An aspartate juts from the middle of a helix, with greasy side chains close by, in the HicB-like antitoxin domain-containing protein from Cyanobacteriota. That protein is the target, and the binder is a nanobody.

Target sequence: MKYSILIQWSEEDKTYIASLPEWGKYAQTHGESYEEALENAKQVLADLVYAYEEMGKPLPQLQNLQTI

Starting nanobody: EVQLVESGGGLVQPGGSLRLSCAASGRTISDLVLAWYRQAPGKGRELVAGILSLDLIVYADSVKGRFTISRDNAKNTLYLQMNSLRPEDTAVYYCAAGEKSRDIDGGPTTGRYPYWGQGTLVTVSS

Predicted structure:
Amino acid sequence: MKYSILIQWSEEDKTYIASLPEWGKYAQTHGESYEEALENAKQVLADLVYAYEEMGKPLPQLQNLQTI
Amino acid sequence: EVQLVESGGGLVQPGGSLRLSCAASGRTISDLVLAWYRQAPGKGRELVAGILSLDLIVYADSVKGRFTISRDNAKNTLYLQMNSLRPEDTAVYYCAAGEKSRDIDGGPTTGRYPYWGQGTLVTVSS
Repeated sequence: MKYSILIQWSEEDKTYIASLPEWGKYAQTHGESYEEALENAKQVLADLVYAYEEMGKPLPQLQNLQTI
Repeated sequence: EVQLVESGGGLVQPGGSLRLSCAASGRTISDLVLAWYRQAPGKGRELVAGILSLDLIVYADSVKGRFTISRDNAKNTLYLQMNSLRPEDTAVYYCAAGEKSRDIDGGPTTGRYPYWGQGTLVTVSS
């Protein structure tokens, strides 16, 4: 999979937040370390891909790092 | 091993509502990924709604805003509240469950559902 994962420290929640930007602003998880947050995000990503295919939904387009 | 028993199906008019229940035994549903699938006549099964790992909830576009998936851990029961029903919602609805996983590589995935109920028929017709 080539989808993005963004990991940011949240001082408010005292945890690392892992976001999946191609899947919407609410597609996120967390972890107590970078490594845990990354593994949880990979799990969520795998779940989302499977669920979209099972619902017949097109997968989101990959984010393009290049400008138009 | 998990046993799943659906109930709440029936005949309803367009625009009506039904609530489906899926009673689970053998395992606590909070330890599982959970889904409602449906199969319309002459079609394959499709995922309608799911509670995935880390409690992420997803809906098929055709039901979003009309259906609500939920669970009651005290009753070990999964629900599907179906509002604004349409004739195209006519199908056998199945409850499905699988193992949660935190390992992306080499571990079990939450996308596979080894446990299924027998289904409950929902007919939406005038």

Residues are numbered sequentially along each chain, not by an antibody scheme. Every structure and every effect on binding here is a computer prediction, not a measurement.

At the start, the nanobody's CDR2 loop lies against that aspartate, Asp47. Its CDR3 loop reaches target Tyr50, and its framework covers target Ala51, Glu54, Met55 and Lys57.

## Positions 59 and 104

True or false: with p.Tyr59Arg and p.Ile104Val, the nanobody binds less tightly than the starting design?

True, as predicted. Binder Tyr59 in CDR2 only grazes target Met55 and Lys57, and Ile104 in CDR3 has no lasting contact. The edited nanobody cannot be placed reliably, which those sparse contacts do not explain. Both edits are dropped.

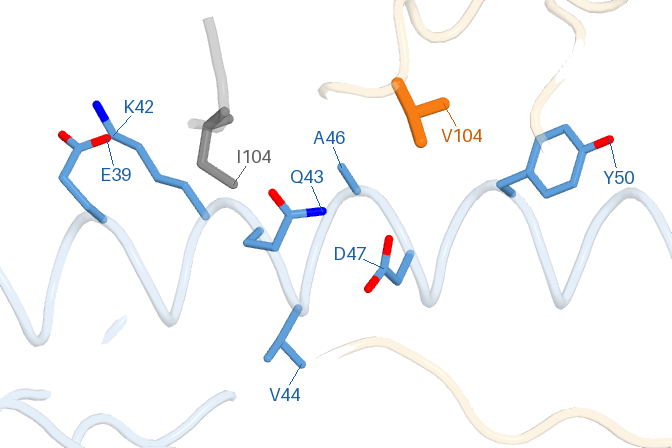
Edit p.Ile104Val overlaid on the earlier pose, with the old side chain gray, the new one orange and target residues, including Lys42 and Gln43, blue. The close-ups each come from a single predicted structure, whose polar contacts are dashed; a bond that most other predictions lack is treated as absent in the text.

## Positions 102 and 103

Does binding get worse or better with p.Arg102Lys and p.Asp103Phe?

Worse, by the prediction. In CDR3, Arg102 skims target Glu39, Asn40 and Gln43, while Asp103 has no steady partner. The candidate shortens one side chain and trades an acid for a ring, but yields no dependable pose to show which matters. Neither edit stays.

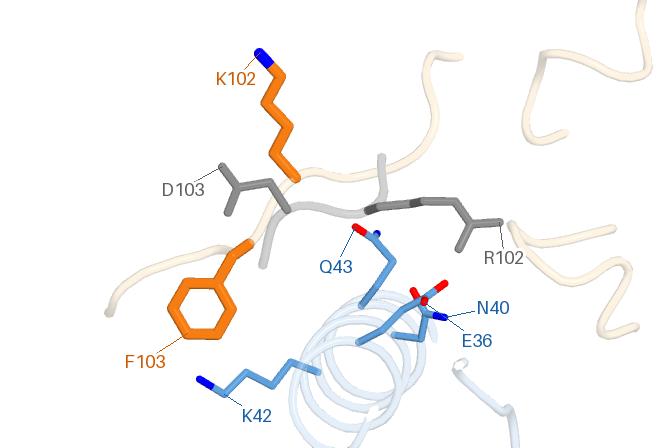
Edits p.Arg102Lys and p.Asp103Phe overlaid on the earlier pose, near target Glu36, Asn40, Lys42 and Gln43.

## Positions 59 and 113

Are p.Tyr59Asp and p.Tyr113His tolerated without loss of affinity?

Yes, predicted affinity is about unchanged. Binder position 59 remains at the fringe of target Met55 and Lys57. In CDR3, histidine keeps a ring against target Tyr50 and adds a hydrogen bond to it. With no net gain, the starting design remains the running best.

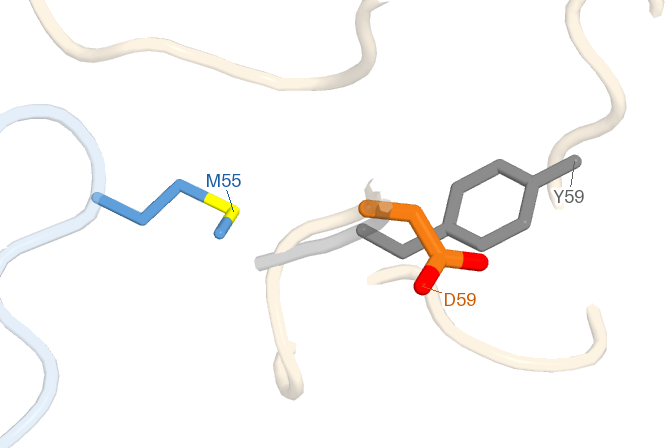
Edit p.Tyr59Asp beside target Met55.

## Position 102

True or false: p.Arg102Tyr loosens binding?

False; computed binding is roughly equal. Like the arginine, the tyrosine makes only glancing contact, now with target Gln43 and Asp47. Elsewhere, binder Ile104 meets target Ala46, and binder Lys64 approaches the like-charged target Lys57. The edit is not kept.

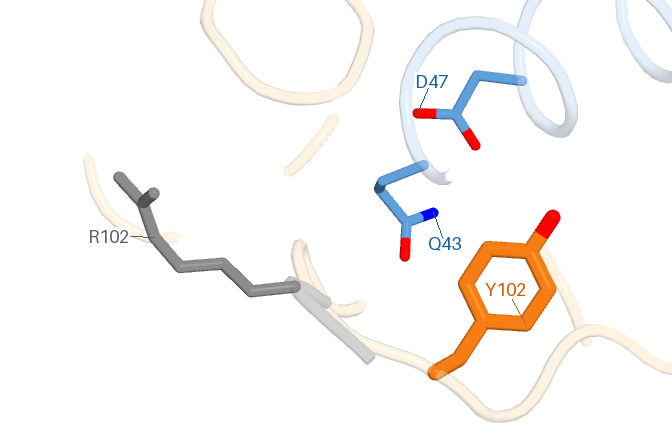
Edit p.Arg102Tyr near target Gln43 and Asp47, with the old binder overlaid on the new pose.

## Position 111

Can you tell whether p.Gly111Asn makes binding worse or better?

Better, the prediction says. This CDR3 position only brushes target Tyr50 before and after, but binder Asp105 gains a salt bridge to target Lys42, and binder Thr109 settles against Tyr50. Replacing a flexible glycine may favor a loop shape that fits the helix. The edit joins the running best.

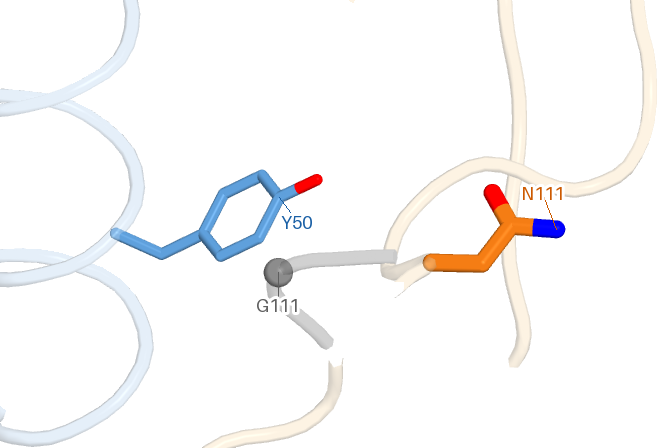
Edit p.Gly111Asn near target Tyr50, with the old binder overlaid on the new pose.

## Positions 53 and 56

Can CDR2 take p.Ser53Met and p.Leu56Val without losing affinity?

Yes, and predicted affinity even improves. Methionine gives up serine's side-chain hydrogen bond to target Asp47, keeps the backbone one, and stretches across target Gln43, Val44 and Asp47. Binder Val56 rests on Val44, where leucine met target Leu48. Broader cover of the helix may help, though neither edit can be credited alone. Both carry forward.

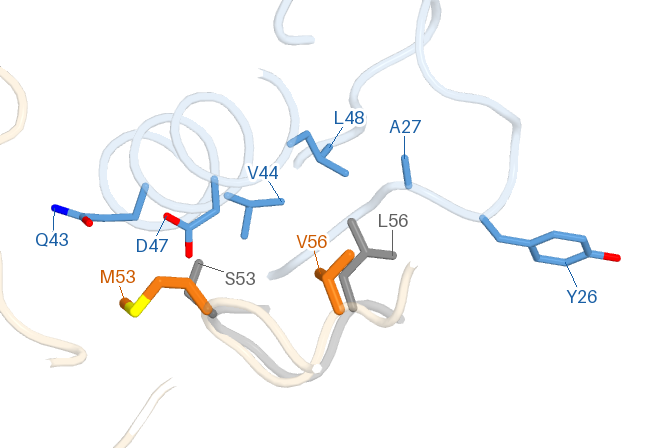
Edits p.Ser53Met and p.Leu56Val among target residues including Gln43, Val44, Asp47 and Leu48.

## Positions 53 and 104

True or false: the candidate with p.Met53Ser and p.Ile104Lys binds less tightly than the running best?

True, it is predicted to. Serine regains its side-chain bond to target Asp47 but leaves target Val44. Binder Ile104 now lies against target Lys42 and Gln43, whereas lysine finds no hold, perhaps repelled by Lys42. In CDR3, Thr109 also leaves target Tyr50, and Lys100 replaces Arg102 in a backbone hydrogen bond with Gln43. Both edits are discarded.

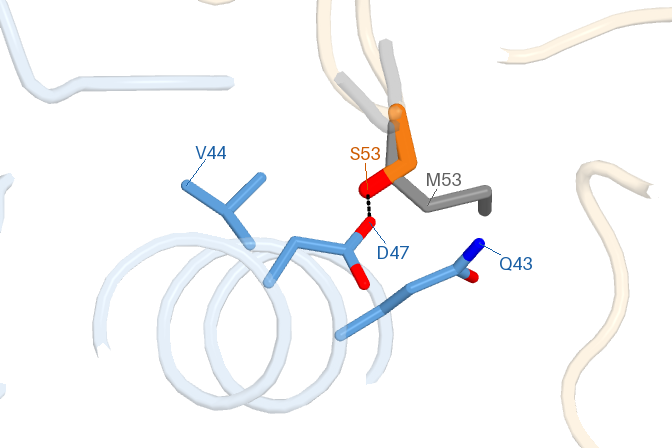
Edit p.Met53Ser beside target Gln43, Val44 and Asp47.

## Position 112

Is binding worse or better with p.Arg112Tyr?

Far worse, as computed. This CDR3 arginine forms a salt bridge with target Asp47, lies against target Tyr50 and shares a backbone hydrogen bond with it. The candidate has no trustworthy pose, plausibly because tyrosine cannot supply the positive charge that suits Asp47. Arginine stays.

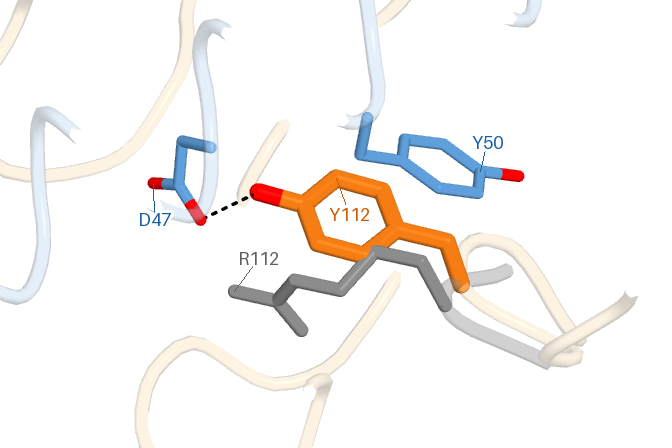
Edit p.Arg112Tyr beside target Asp47 and Tyr50.

## Position 56

Is p.Val56Ile tolerated without loss of affinity?

Yes, modelled affinity holds about level. Either branched side chain leans on target Val44, so the extra carbon seems to add little. Binder Asp61 loses its packing against target Lys57 at no evident cost. The running best keeps valine.

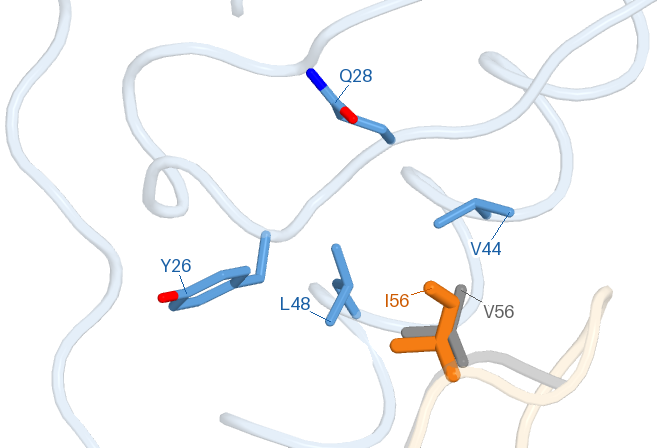
Edit p.Val56Ile near target Tyr26, Gln28, Val44 and Leu48.

## Positions 53 and 102

True or false: p.Met53Tyr with p.Arg102His weakens binding?

False; predicted binding is much the same. Tyrosine covers target Asn40, Gln43 and Val44 and hydrogen-bonds to Asn40. Histidine keeps the backbone bond to Gln43 but lacks the salt bridge that Arg102 now makes with target Asp47. Binder Leu54 also leaves target Thr29 and Val44. Gains and losses may cancel, and the pair is set aside.

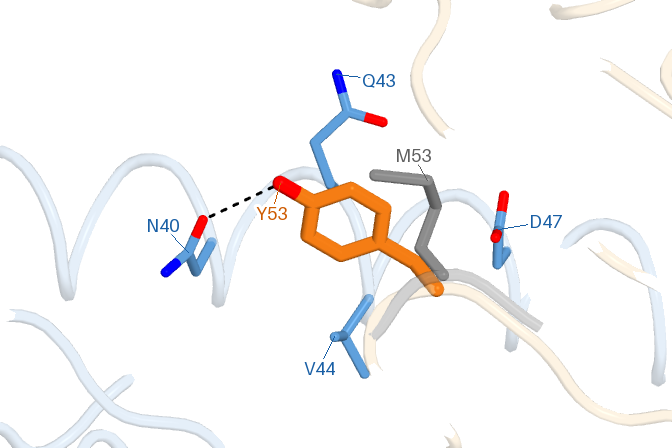
Edit p.Met53Tyr beside target Asn40, Gln43, Val44 and Asp47.

## Positions 53 and 109

Do p.Met53Glu and p.Thr109Arg make binding worse or better?

Much worse, by the prediction. Binder Met53 covers target Gln43, Val44 and Asp47, and binder Thr109 rests on target Tyr50; after the edits, no reliable pose emerges. Glutamate may repel Asp47, or arginine may crowd Tyr50. Neither is kept.

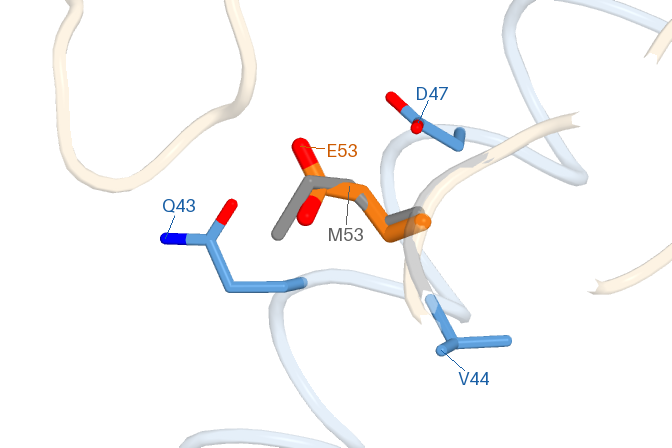
Edit p.Met53Glu overlaid on the earlier pose, beside target Gln43, Val44 and Asp47.

## Asparagine at 53

Does affinity survive p.Met53Asn intact?

No, computed affinity falls. Asparagine hydrogen-bonds to target Asp47 but loses methionine's backbone bond there, along with its packing across target Gln43, Val44 and Asp47. A short polar side chain seems a poor exchange for that cover, so methionine stays.

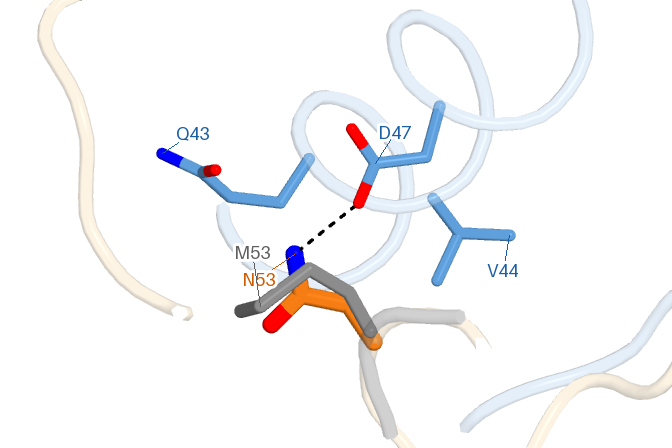
Edit p.Met53Asn beside target Gln43, Val44 and Asp47.

## Position 54

True or false: the p.Leu54Gly candidate binds less tightly than the running best?

False; it is predicted to bind more tightly. This CDR2 leucine touches target Thr29, Asn40 and Val44, while glycine scarcely reaches target Gln28, Thr29 and Val44. The contacts do not explain the gain, though glycine may let the loop turn with less strain. The edit carries forward.

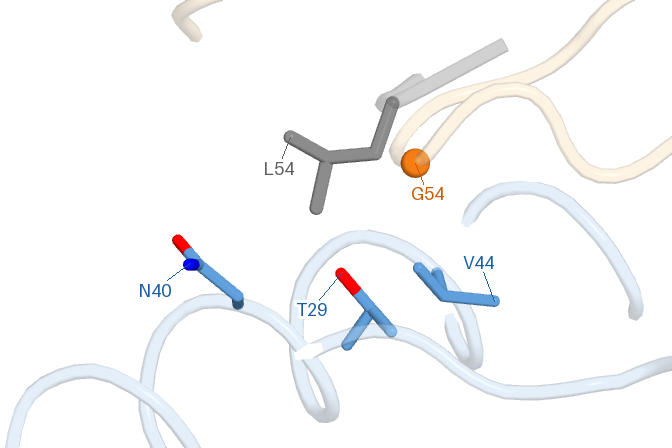
Edit p.Leu54Gly near target Thr29, Asn40 and Val44.

## Positions 52 and 59

Which way does binding go with p.Leu52Lys and p.Tyr59Phe?

It is predicted to get far worse. In CDR2, Leu52 nestles among target Asp47, Leu48 and Ala51, while Tyr59 is peripheral. The candidate cannot be placed with confidence. Burying a charge in that largely nonpolar patch is a plausible cause, although the edits are not separated. Both are dropped.

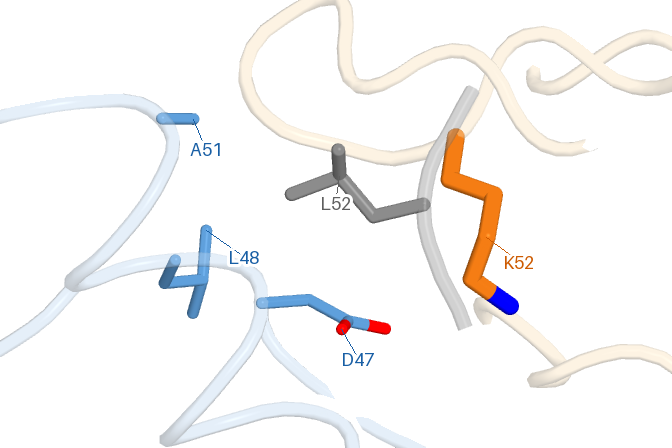
Edit p.Leu52Lys beside target Asp47, Leu48 and Ala51.

## Position 28

Is p.Thr28Ser tolerated without loss of affinity?

Yes, expected affinity is about the same. Neither residue at this CDR1 position holds a contact with the target, so the missing methyl group probably matters little. The running best is unchanged.

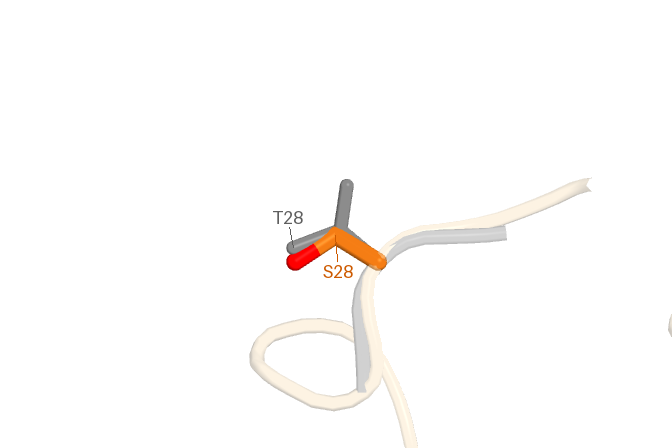
Edit p.Thr28Ser, with no target residue near enough to draw.

## Positions 53 and 101

True or false: p.Met53Tyr with p.Ser101Asp loosens binding?

False; modelled binding tightens. Tyrosine retains contact with target Gln43 and Val44 and the backbone bond to target Asp47, and extends to touch and hydrogen-bond with target Asn40. Position 101 in CDR3 has no steady contact either way. The contacts point to tyrosine, but an indirect effect of aspartate remains possible. Both enter the running best.

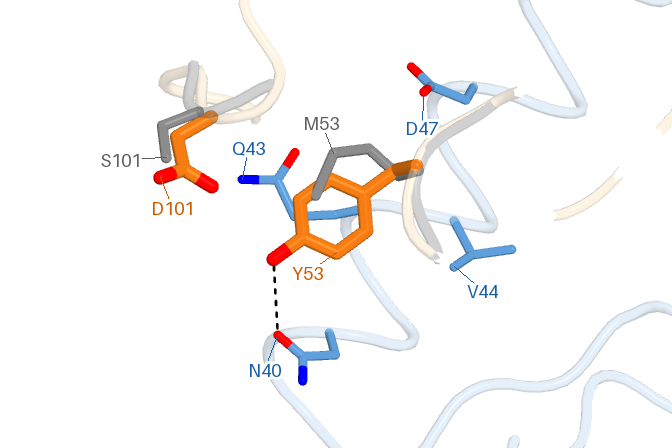
Edits p.Met53Tyr and p.Ser101Asp with target Asn40, Gln43, Val44 and Asp47.

## Positions 53 and 111

Does binding get worse or better with p.Tyr53Ala and p.Asn111Tyr?

Far worse, as modelled. Alanine still meets target Gln43 and Val44 but cannot reach target Asn40, and binder position 111 loses its light touch on target Tyr50. Framework Tyr37 and Leu47 lose some of their hold on target Glu54, and binder Ile104 leaves Gln43, while binder Tyr59 gains a backbone bond to target Lys57. This suggests a wider shift in seating. Neither edit stays.

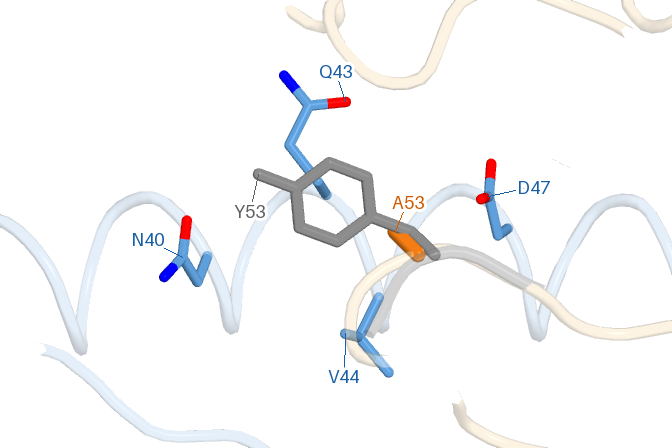
Edit p.Tyr53Ala beside target Asn40, Gln43, Val44 and Asp47.

## Positions 53 and 110

Are p.Tyr53Ser and p.Thr110Gly tolerated without loss of affinity?

No, predicted affinity drops. Serine adds a hydrogen bond to target Asp47 but gives up target Asn40. Binder position 110 stays marginal to target Tyr50, yet neighboring Thr109 slips off that ring, perhaps because glycine loosens CDR3. Both edits are discarded.

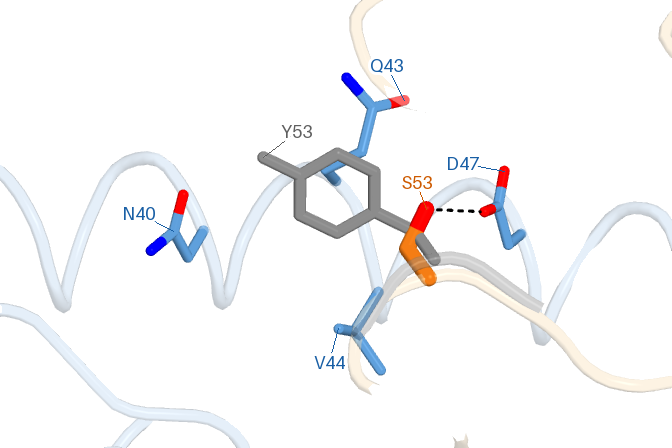
Edit p.Tyr53Ser beside target Asn40, Gln43, Val44 and Asp47.

## Threonine at 53

True or false: the p.Tyr53Thr candidate binds less tightly than the running best?

True, according to the prediction. Threonine keeps the backbone bond to target Asp47 and adds a side-chain one, but loses tyrosine's bond to target Asn40 and its cover of Asn40, Gln43 and Val44. Reach along the helix appears worth more than another bond to Asp47. Tyrosine stays.

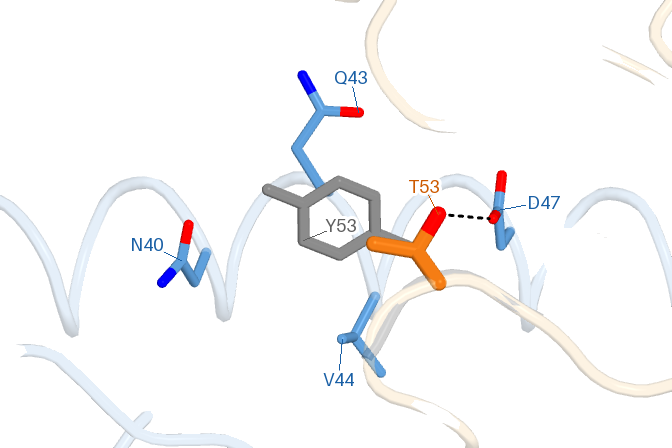
Edit p.Tyr53Thr beside target Asn40, Gln43, Val44 and Asp47.

## What does this target want?

The overall best design carries p.Ser53Tyr, p.Leu54Gly, p.Leu56Val, p.Ser101Asp and p.Gly111Asn. It is predicted to bind far better than the start, with a confidently modelled interface.

Final nanobody: EVQLVESGGGLVQPGGSLRLSCAASGRTISDLVLAWYRQAPGKGRELVAGILYGDVIVYADSVKGRFTISRDNAKNTLYLQMNSLRPEDTAVYYCAAGEKDRDIDGGPTTNRYPYWGQGTLVTVSS

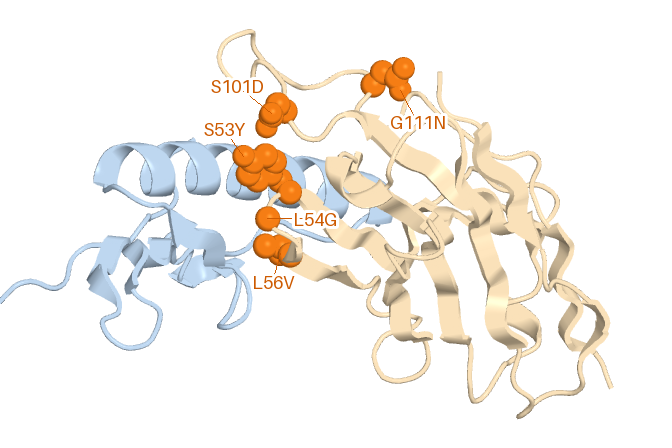
The whole final complex, with the target pale blue, the binder pale orange and side chains that differ from the start as orange spheres.

The predictions favor a binder that covers the helix around target Asp47. In CDR2, that means nonpolar Leu52 against target Leu48 and Ala51, and a large uncharged residue at 53, such as methionine or a tyrosine reaching target Asn40. Glycine is preferred to leucine at binder position 54, and valine or isoleucine serves at 56.

In CDR3, they favor positive Arg112 opposite target Asp47, nonpolar Ile104 against target Lys42 and Gln43, and asparagine over glycine at 111. Binder Arg102 also pairs with Asp47, while Thr109 and a ring at 113 meet target Tyr50. Binder Tyr37, Leu47, Val58, Ala60 and Asp61 hold the target stretch from Ala51 to Lys57, though no candidate edits them.

The predictions argue against short polar residues at binder position 53 and against trading Arg112 for tyrosine. Less certainly, since the evidence comes from paired edits, they also disfavor an acid at 53 and a positive charge at 52, 104 or 109.